# Antibody Fv variants against a copper-binding protein

The target is a copper-binding protein from Pseudomonadota.

Target sequence: MNRWIAALTLATSAVLAAAPAQAQSTDAEVMKIDKPQQKITLKHGEIKNLDMPPMTMVFRVQDAGMLDAVKVGDKVKFDADKVGGQYTVTKLAPAR

Starting Fv, with VH and VL each numbered sequentially: VH: EVTLKESGPALVKPTQTLTLTCTFSGFSLSTSSLGYGWIRQPPGKALEWLANIYSRDKIYYNPSLKNRLTISKDTSKNQVVLTMTNMDPVDTATYYCARIDFGASDVWGQGTMVTVSS VL: DIQMTQSPSSLSASVGDRVTITCLASEDIDDQLAWYQQKPGKAPKLLIYAAEFLQSGVPSRFSGSGSGTDYTLTISSLQPEDFATYYCQQSFSTPLTFGGGTKVEIK

The predicted pose of the binder on its target:
């Protein structure tokens, strides 16, 4: 059953690649929301995938609907990446 | 209350290496993801940024100082250290250390005056 | 390198006056600007971060505004303890750069 050995090897490689990347979620406080420009200002902790220290900065949002679920003063968790050369929130949720 | 204190020589001769130490009180470097930096001010002149160090030893230097600078953290001593090589009289300034919180220097040391003279 | 042009370089005003200080960035810094106050013989003190947010413990007469390349520090009613030099600093890209300073003197 050489296919099962090869599949186990590929599954092991996929597990290693997936698990560390999906653990990255950043805490922040919402400082400002600009719905017309689809921007949010976050006072955020370290963003490990961007090698970015804690900062207060402006992000674009990938989906305008993200801004409907949050308000200024909220504690949130978010993911960010560079999209088209700009720092962009790709996931945004209340921290509860 | 967080305080920072710079220490090092007040007088340095040209070509010598300057070592400055910033000691933190009321705050632990070992449990923080904040940044730390050095800024200088020549007498009567504007502030000039030198270097920042962040978590996981992410370091940024002022490129105008062409590899003269080294910044490091010693978390066991609660210190940040700046080394500046090949000192020149134009480097005469007050040197400040600062804590960087969310992109701004929120706490500063009192400063230490360094004179470079033969 | 992003150049920060601060104006005026000095000004004189009376207690109670509204004072404005401007800072012009050579390129868009996306609100990543801080304002510092420095009194003679003292270290700088943070007033405003991210262009508009008041640092804890700073009097509410201080405010920051602006966007893009143009930023302003306003003191709504100048007090005797506001004698100082004021600096802006951008934190958008390295090298981090300061404005040249604005010295505020009370008449």
């Amino acid at each position: 059953m050489n296919r099962w050995i090869a599949a186990l090897t590929l599954a092991t490689s996929a597990v290693l690649a997936a698990a560390p990347a999906q653990a990255q979620s950043t805490d922040a406080e919402v400082m400002k929301i600009d719905k017309p420009q689809q921007k949010i200002t976050l006072k955020h902790g370290e963003i490990k995938n961007l090698d970015m220290p804690p900062m207060t900065m402006v992000f674009r949002v990938q989906d305008a609907g993200m801004l409907d679920a949050v308000k200024v003063g909220d504690k949130v968790k978010f993911d960010a990446d560079k999209v088209g050369g700009q720092y962009t929130v790709t996931k945004l949720a209340p921290a509860r | 209350e967080v305080t920072l204190k710079e220490s090092g020589p007040a007088l340095v001769k040209p070509t010598q290496t300057l070592t400055l130490t910033c000691t933190f009180s009321g705050f632990s470097l070992s449990t923080s993801s904040l940044g730390y930096g050095w800024i200088r001010q020549p007498p009567g002149k504007a502030l000039e940024w030198l270097a920042n160090i962040y978590s996981r030893d992410k370091i940024y230097y002022n490129p105008s100082l062409k590899n003269r600078l080294t910044i490091s953290k010693d978390t066991s001593k609660n210190q940040v250290v700046l080394t500046m090589t090949n000192m020149d009289p134009v480097d005469t300034a007050t040197y400040y250390c600062a804590r960087i919180d969310f992109g701004a220097s929120d706490v500063w040391g009192q400063g230490t005056m360094v004179t470079v003279s033969s | 390198d992003i150049q920060m042009t601060q104006s005026p370089s000095s000004l004189s005003a009376s207690v109670g006056d509204r004072v404005t200080i401007t800072c012009l960035a050579s390129e868009d810094i996306d609100d990543q600007l801080a304002w510092y106050q420095q009194k003679p013989g003292k270290a700088p003190k943070l007033l405003i971060y991210a262009a508009e947010f008041l640092q804890s413990g700073v009097p509410s007469r201080f405010s920051g505004s602006g966007s893009g390349t143009d930023y302003t520090l306003t003191i709504s009613s100048l007090q005797p303890e506001d004698f100082a030099t004021y600096y802006c600093q951008q934190s958008f890209s390295t090298p981090l750069t300061f404005g040249g300073g604005t010295k505020v003197e009370i008449k």

All structures and outcomes here are computed predictions, and none has been checked by experiment.

## The VL loops beside target T56 to V58

The first variant pairs VL A50N with VL F53Y and ranks far lower than its parent, the starting design. In the parent, VL A50 rests against target T56, and VL F53 lies on target M31 and T41. Both swaps add size and polarity at close contacts, so crowding is plausible. The model cannot place the variant reliably, however, and neither swap can be singled out. Both are dropped.

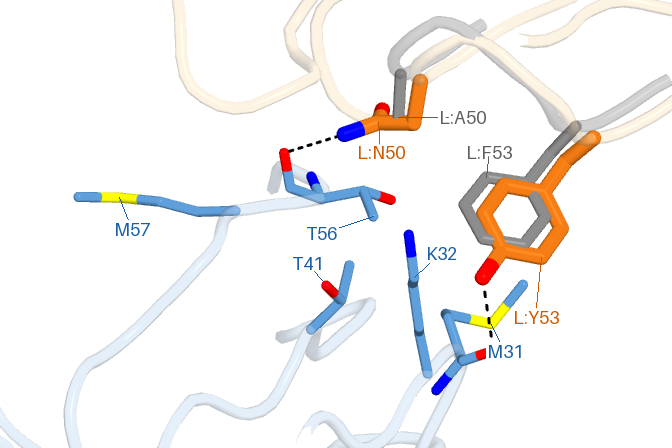
VL A50N and F53Y are shown near target M31, T41 and T56, with old side chains in gray, new ones in orange and target residues in blue. Dashes in these pictures mark polar contacts in a single prediction; the description keeps to bonds found in a majority of the models.

VL Q55E leaves the ranking essentially unchanged. Neither glutamine nor glutamate at this CDR-L2 position keeps up a contact with the target, so the added charge seems to have no partner. The parent stays.

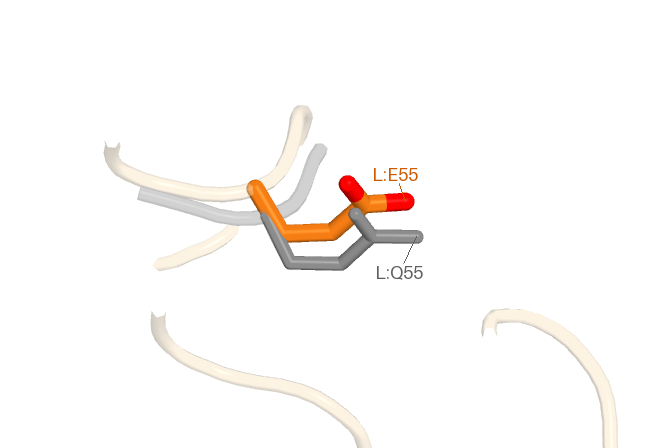
VL Q55E is shown with no target residue near enough to draw.

VL D30N is predicted to strengthen binding greatly. The aspartate in CDR-L1 only grazes target V58, whereas the asparagine hydrogen-bonds to its backbone. An amide can donate a hydrogen bond and a charged carboxylate cannot, which may explain the gain in this parent.

VH also shifts, so the benefit need not all be local. VH Y54 gains contact with target P54, VH K58 trades its packing against target D51 for target A6, and VH I59 makes a backbone hydrogen bond with target A7. VH S55 loses its bond to target E46. This variant becomes the parent.

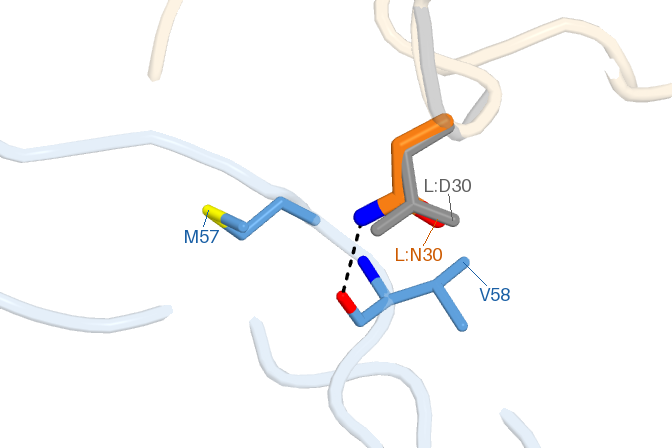
VL D30N is shown beside target M57 and V58, with the old binder laid onto the new pose.

## The VH loops around target E46 and P54

With VH S33N and VH R56N together, the design ranks higher. In CDR-H1, N33 settles against target P54, which the serine only brushes. In CDR-H2, R56 forms a salt bridge with target E46 but also sits near the positive target K48. The neutral N56 holds E46 through a hydrogen bond, perhaps avoiding that repulsion.

Elsewhere, VH Y60 gains a hydrogen bond to target D51, and VL N30 adds packing against target M57 and a backbone-to-backbone bond with target V58. The contacts with target A6 and A7 disappear. The two swaps share the credit, and both are carried forward.

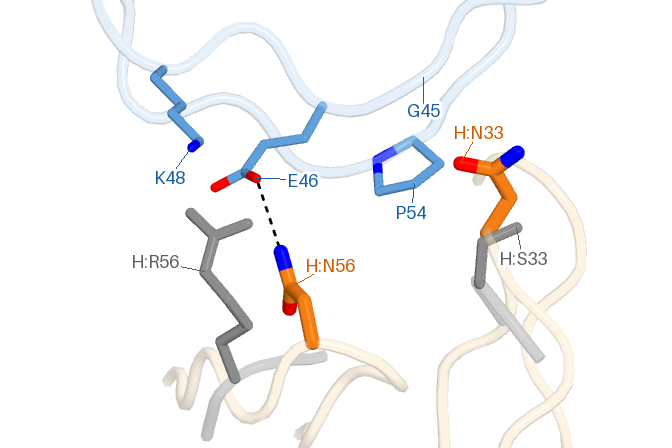
VH S33N and R56N are shown with target G45, E46, K48 and P54.

VH D101E makes the design less likely to bind, by the model. Neither acid at this CDR-H3 position touches the target consistently, so the contacts do not explain the cost of one extra methylene. The parent keeps D101.

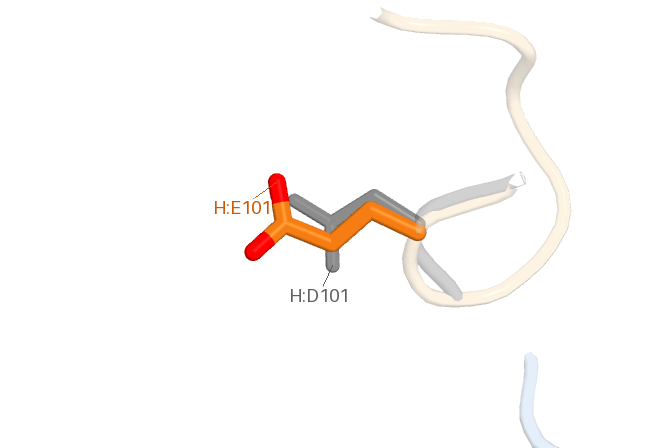
VH D101E is shown with no target residue within drawing range.

## The strand around target M55 and M57

Combining VH N33D with VL Q32V is predicted to strengthen binding. VH D33 lies against target P54 as the asparagine does. In CDR-L1, Q32 touches target M55 and hydrogen-bonds to the backbone of target T56, while V32 contacts both target M55 and M57. A compact hydrophobic side chain plausibly suits these two methionines, though its effect is not separated from that of the VH swap. The gain comes despite VL N30 losing its side-chain bond to the target V58 backbone. Both swaps enter the parent.

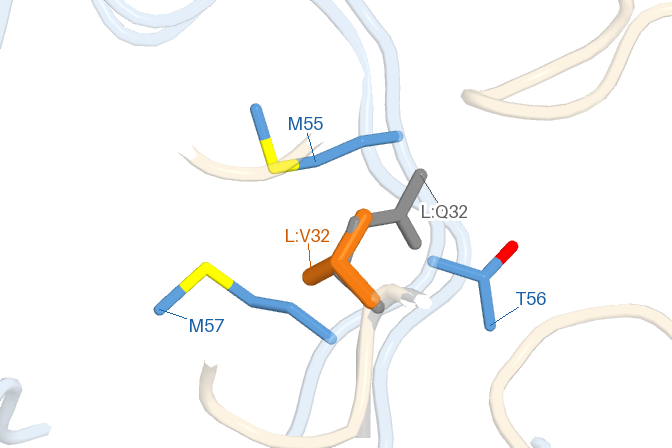
VL Q32V is shown against target M55, T56 and M57.

A variant carrying VH D101Y and VL A50S ranks about level with the parent. VH Y101 lies along target K43 and hydrogen-bonds to it, where the aspartate hardly reaches. VL S50 keeps the contact with target T56 and adds a bond to its backbone. These new bonds may merely repay the cost of taking polar groups out of water. Neither swap is kept.

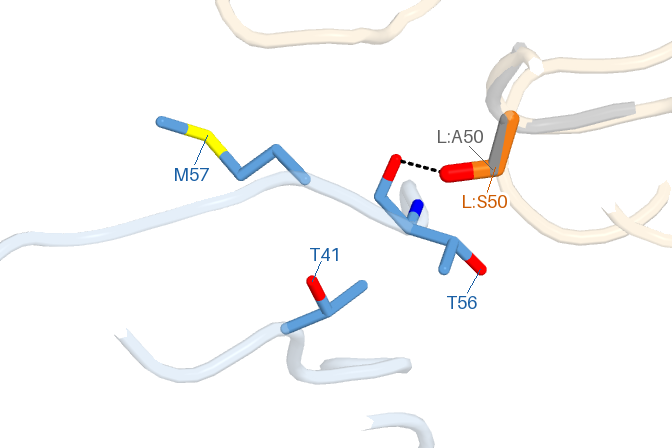
VL A50S is shown with target T41, T56 and M57.

VL N30E with VL V32L ranks far lower. VL E30 retains the contact with target M57 and the backbone bond with target V58, and even adds a salt bridge to target R60. VL L32 still touches target M55 and M57. The visible loss is in CDR-L3, where F92 no longer meets target M52, which seems little for so large a drop. The parent is retained.

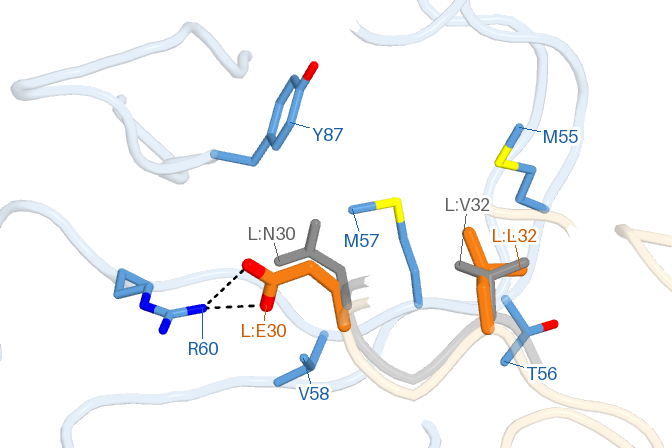
VL N30E and V32L are shown near target M55, M57, V58, R60 and Y87.

On its own, VL V32L is predicted to weaken binding. Leucine touches target T56 as well as both methionines, and VL N30 regains its side-chain bond to target V58, but VL F92 again loses target M52. The longer side chain may prop the neighbouring surfaces apart. Because this drop is smaller than that of the pair, VL N30E probably adds a penalty, at least alongside leucine. Valine stays.

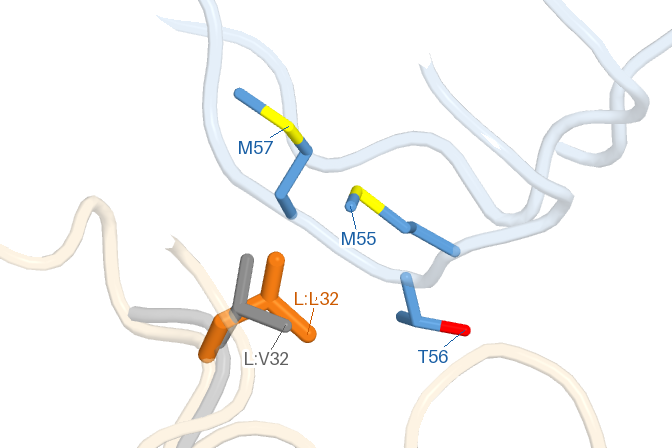
VL V32L is shown beside target M55, T56 and M57.

## CDR-H2, CDR-H3 and the neighbouring VL loops

Swapping in VH N56S and VL L96P makes no clear difference to the ranking. The shorter serine gives up the hydrogen bond to target E46 and only skims that residue, which suggests that the bond is dispensable here. VL position 96 has no lasting target contact as either leucine or proline. The parent is unchanged.

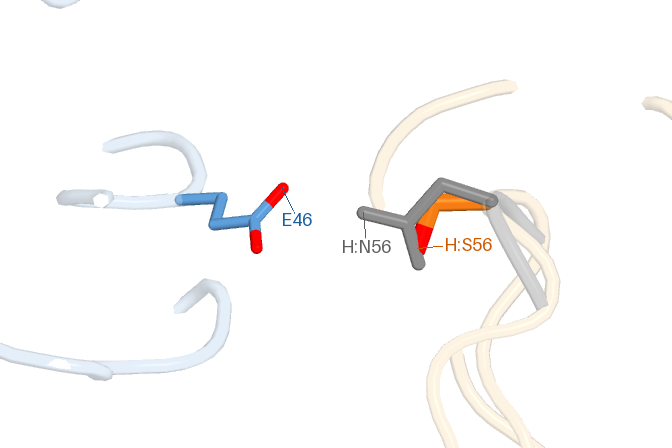
VH N56S is shown next to target E46.

By the model, VH G103F is much less likely to bind. The glycine in CDR-H3 sits lightly beside target P54 and M55. Phenylalanine presses against target P53 and M55 and makes a backbone hydrogen bond with target P54. In exchange, VH F102 loses its backbone bond with target T56, and VH Y60 loses its bond to target D51. The ring probably displaces a loop that glycine allows to fit closely, and the swap is discarded.

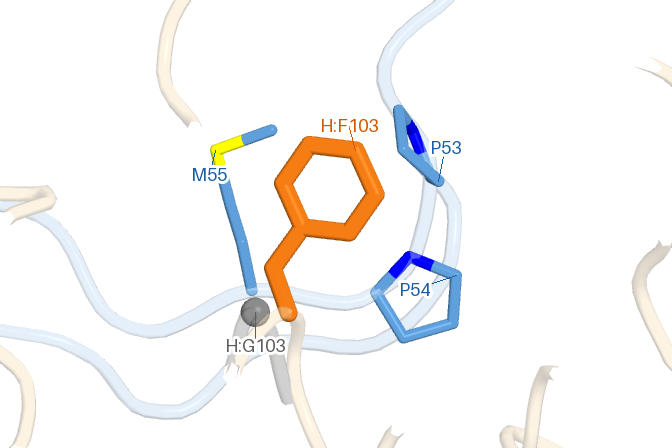
VH G103F is shown with target P53, P54 and M55.

VH F102W plus VL E52W leaves predicted binding about where it is. Like the phenylalanine, VH W102 lies against target K43, H44, P54 and M55 and keeps the backbone bond with target T56. VL W52 gives up the salt bridge to target K32 and scarcely reaches it, while VL F53 picks up target T41. Either the salt bridge matters little or the other changes offset its loss. Neither swap is adopted.

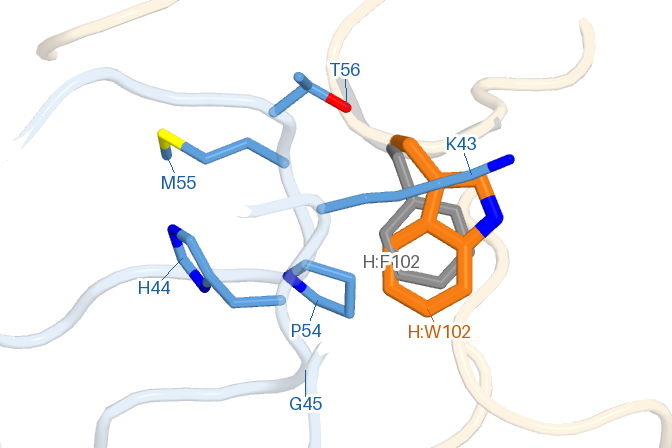
VH F102W is shown among target K43, H44, P54, M55 and T56.

The ranking also holds steady with VL N30D and VL F92L. VL L92 keeps target M57 and Y87 but loses target M52, so that lost contact alone is unlikely to explain the VL V32L result. VL D30 preserves the packing against target M57 and the backbone-to-backbone bond with target V58. This parent no longer uses the VL N30 amide for a bond to the target, which may be why aspartate is now tolerated. The parent stays as it is.

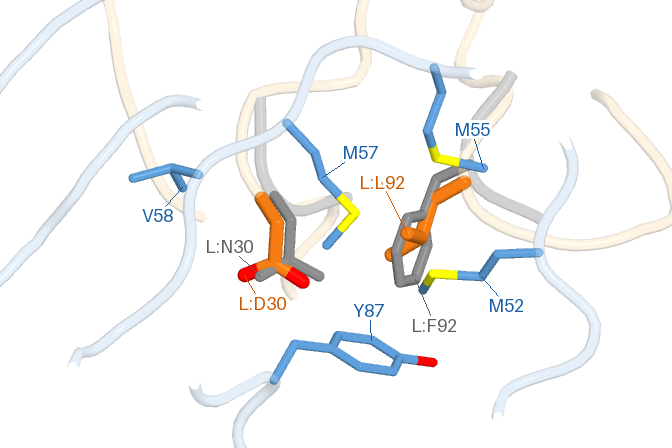
VL N30D and F92L are shown with target M52, M55, M57, V58 and Y87.

Together, VH Y54F and VL A50L are predicted to weaken binding sharply. In the parent, VH Y54 covers target P53 and P54, and VL A50 meets target T56. The variant has no dependable modelled arrangement from which to read new contacts. The VH swap removes only a hydroxyl, whereas the VL swap adds considerable bulk. Given the similar result with the VL A50N pair, crowding at position 50 is the likelier cause, though no variant isolates it. Both swaps are dropped.

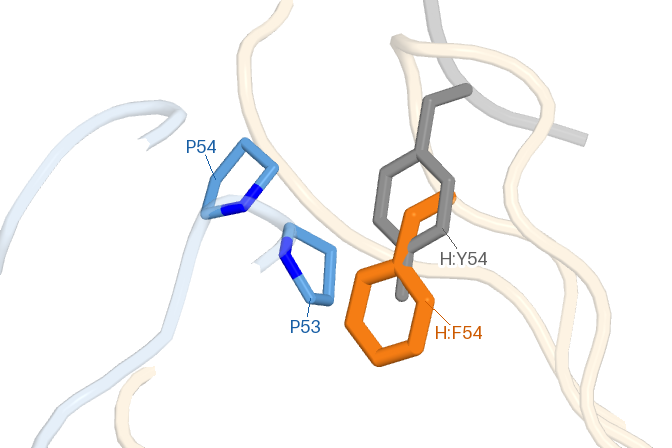
VH Y54F is shown beside target P53 and P54.

VH D33I with VH F102Y is about as likely to bind as the parent, by the model. Isoleucine rests on target P54 as aspartate does, suggesting that this contact needs no charge. Tyrosine reproduces the packing of phenylalanine and its backbone bond with target T56. The variant is set aside.

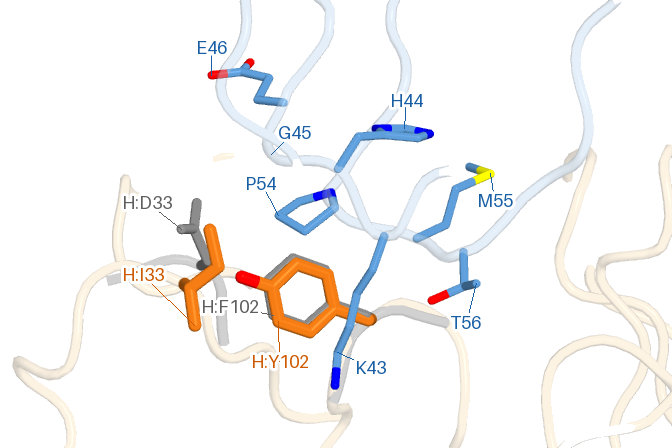
VH D33I and F102Y are shown near target K43, H44, P54, M55 and T56.

Pairing VH F102Y with VL N30V likewise produces no real change in rank. The tyrosine again lies against target K43, H44, P54 and M55. VL V30 keeps the contact with target M57 and the main-chain bond with target V58, which requires no polar side chain. The parent carries on unchanged.

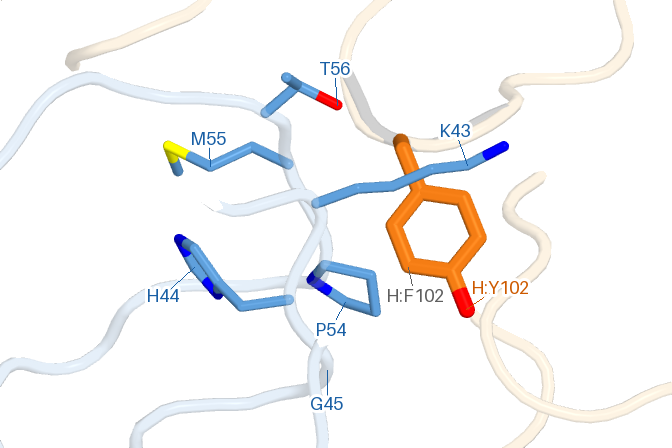
VH F102Y is shown with target K43, H44, G45, P54, M55 and T56.

## The edges at CDR-L3 and CDR-H1

VL S91K has little effect on predicted binding. Serine and lysine both make only glancing contact with target M55, and the new charge finds no target partner. VH F102 gains a further hydrogen bond to target T56 and VL F53 reaches target T41, without evident benefit. The swap is not kept.

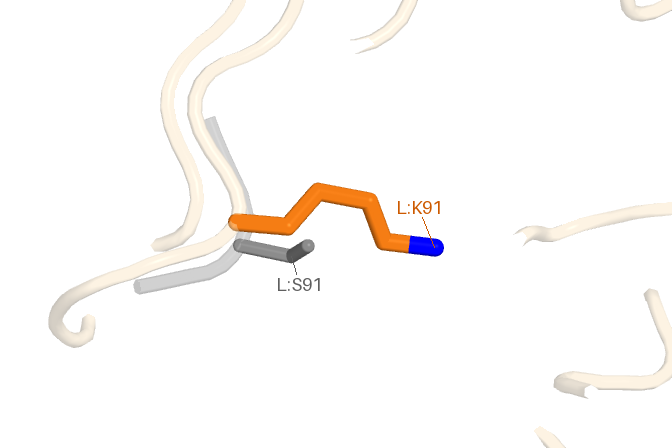
VL S91K is shown with no target residue close enough to include.

A variant with VH S32K and VL T94N ranks alongside the parent. The lysine forms a salt bridge with target D27, where the serine has no regular contact. VL position 94 stays clear of the target with either residue. A flexible ion pair at the edge may be too exposed to water to add much, and neither swap is carried forward.

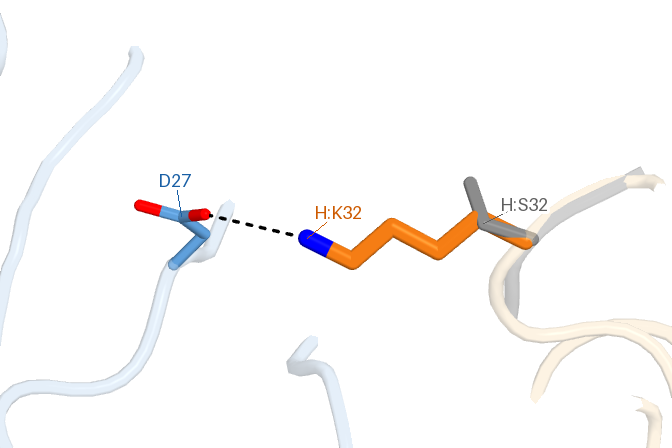
VH S32K is shown with target D27.

## The whole interface

The best design is the parent formed when VH N33D and VL Q32V are added. It differs from the start by VH S33D, VH R56N, VL D30N and VL Q32V. It ranks far higher than the start, and its interface is predicted with confidence.

Best design: VH: EVTLKESGPALVKPTQTLTLTCTFSGFSLSTSDLGYGWIRQPPGKALEWLANIYSNDKIYYNPSLKNRLTISKDTSKNQVVLTMTNMDPVDTATYYCARIDFGASDVWGQGTMVTVSS VL: DIQMTQSPSSLSASVGDRVTITCLASEDINDVLAWYQQKPGKAPKLLIYAAEFLQSGVPSRFSGSGSGTDYTLTISSLQPEDFATYYCQQSFSTPLTFGGGTKVEIK

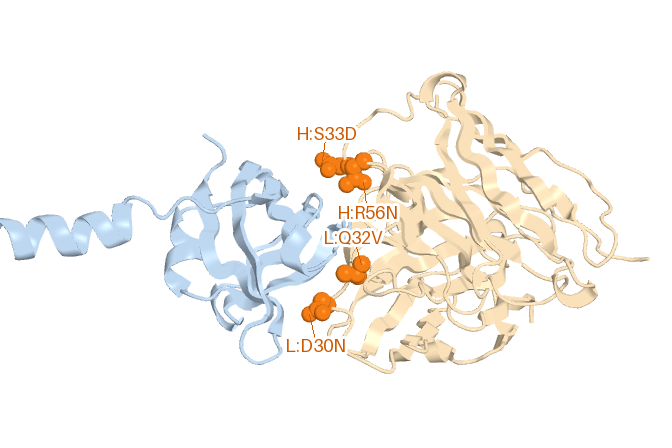
The final complex is shown with the target in pale blue, the binder in pale orange and the side chains that differ from the start as orange spheres.

The predictions favor a binder that follows the largely hydrophobic stretch from target M52 to V58 and pairs with its backbone. VH F102 bonds to the main chain of target T56 while lying against target K43, H44, P54 and M55. Phenylalanine, tyrosine and tryptophan all appear to serve there. VL N30 bonds to the main chain of target V58. Asparagine is strongly preferred to aspartate in the starting context, but aspartate and valine are tolerated in paired swaps on the best design.

Around these anchors, the model favors a compact valine at VL 32 against target M55 and M57, a small residue at VL 50 against target T56, and glycine at VH 103. VH Y54 and Y60 cover the target prolines, helped by VH 33, which can be acidic or hydrophobic. VL F92 meets target M52, M57 and Y87, and VL F53 meets target M31. On the polar side, VH K58 and Y60 engage target D51, and a neutral residue at VH 56 appears to suit the mixed charges of target E46 and K48.

The predictions argue against leucine at VL 32, phenylalanine at VH 103, and probably glutamate at VL 30 or a residue as large as asparagine or leucine at VL 50. Extra salt bridges and hydrogen bonds do not reliably raise the rank, so the favored approach is to preserve the close fit along the target's M55 to V58 strand.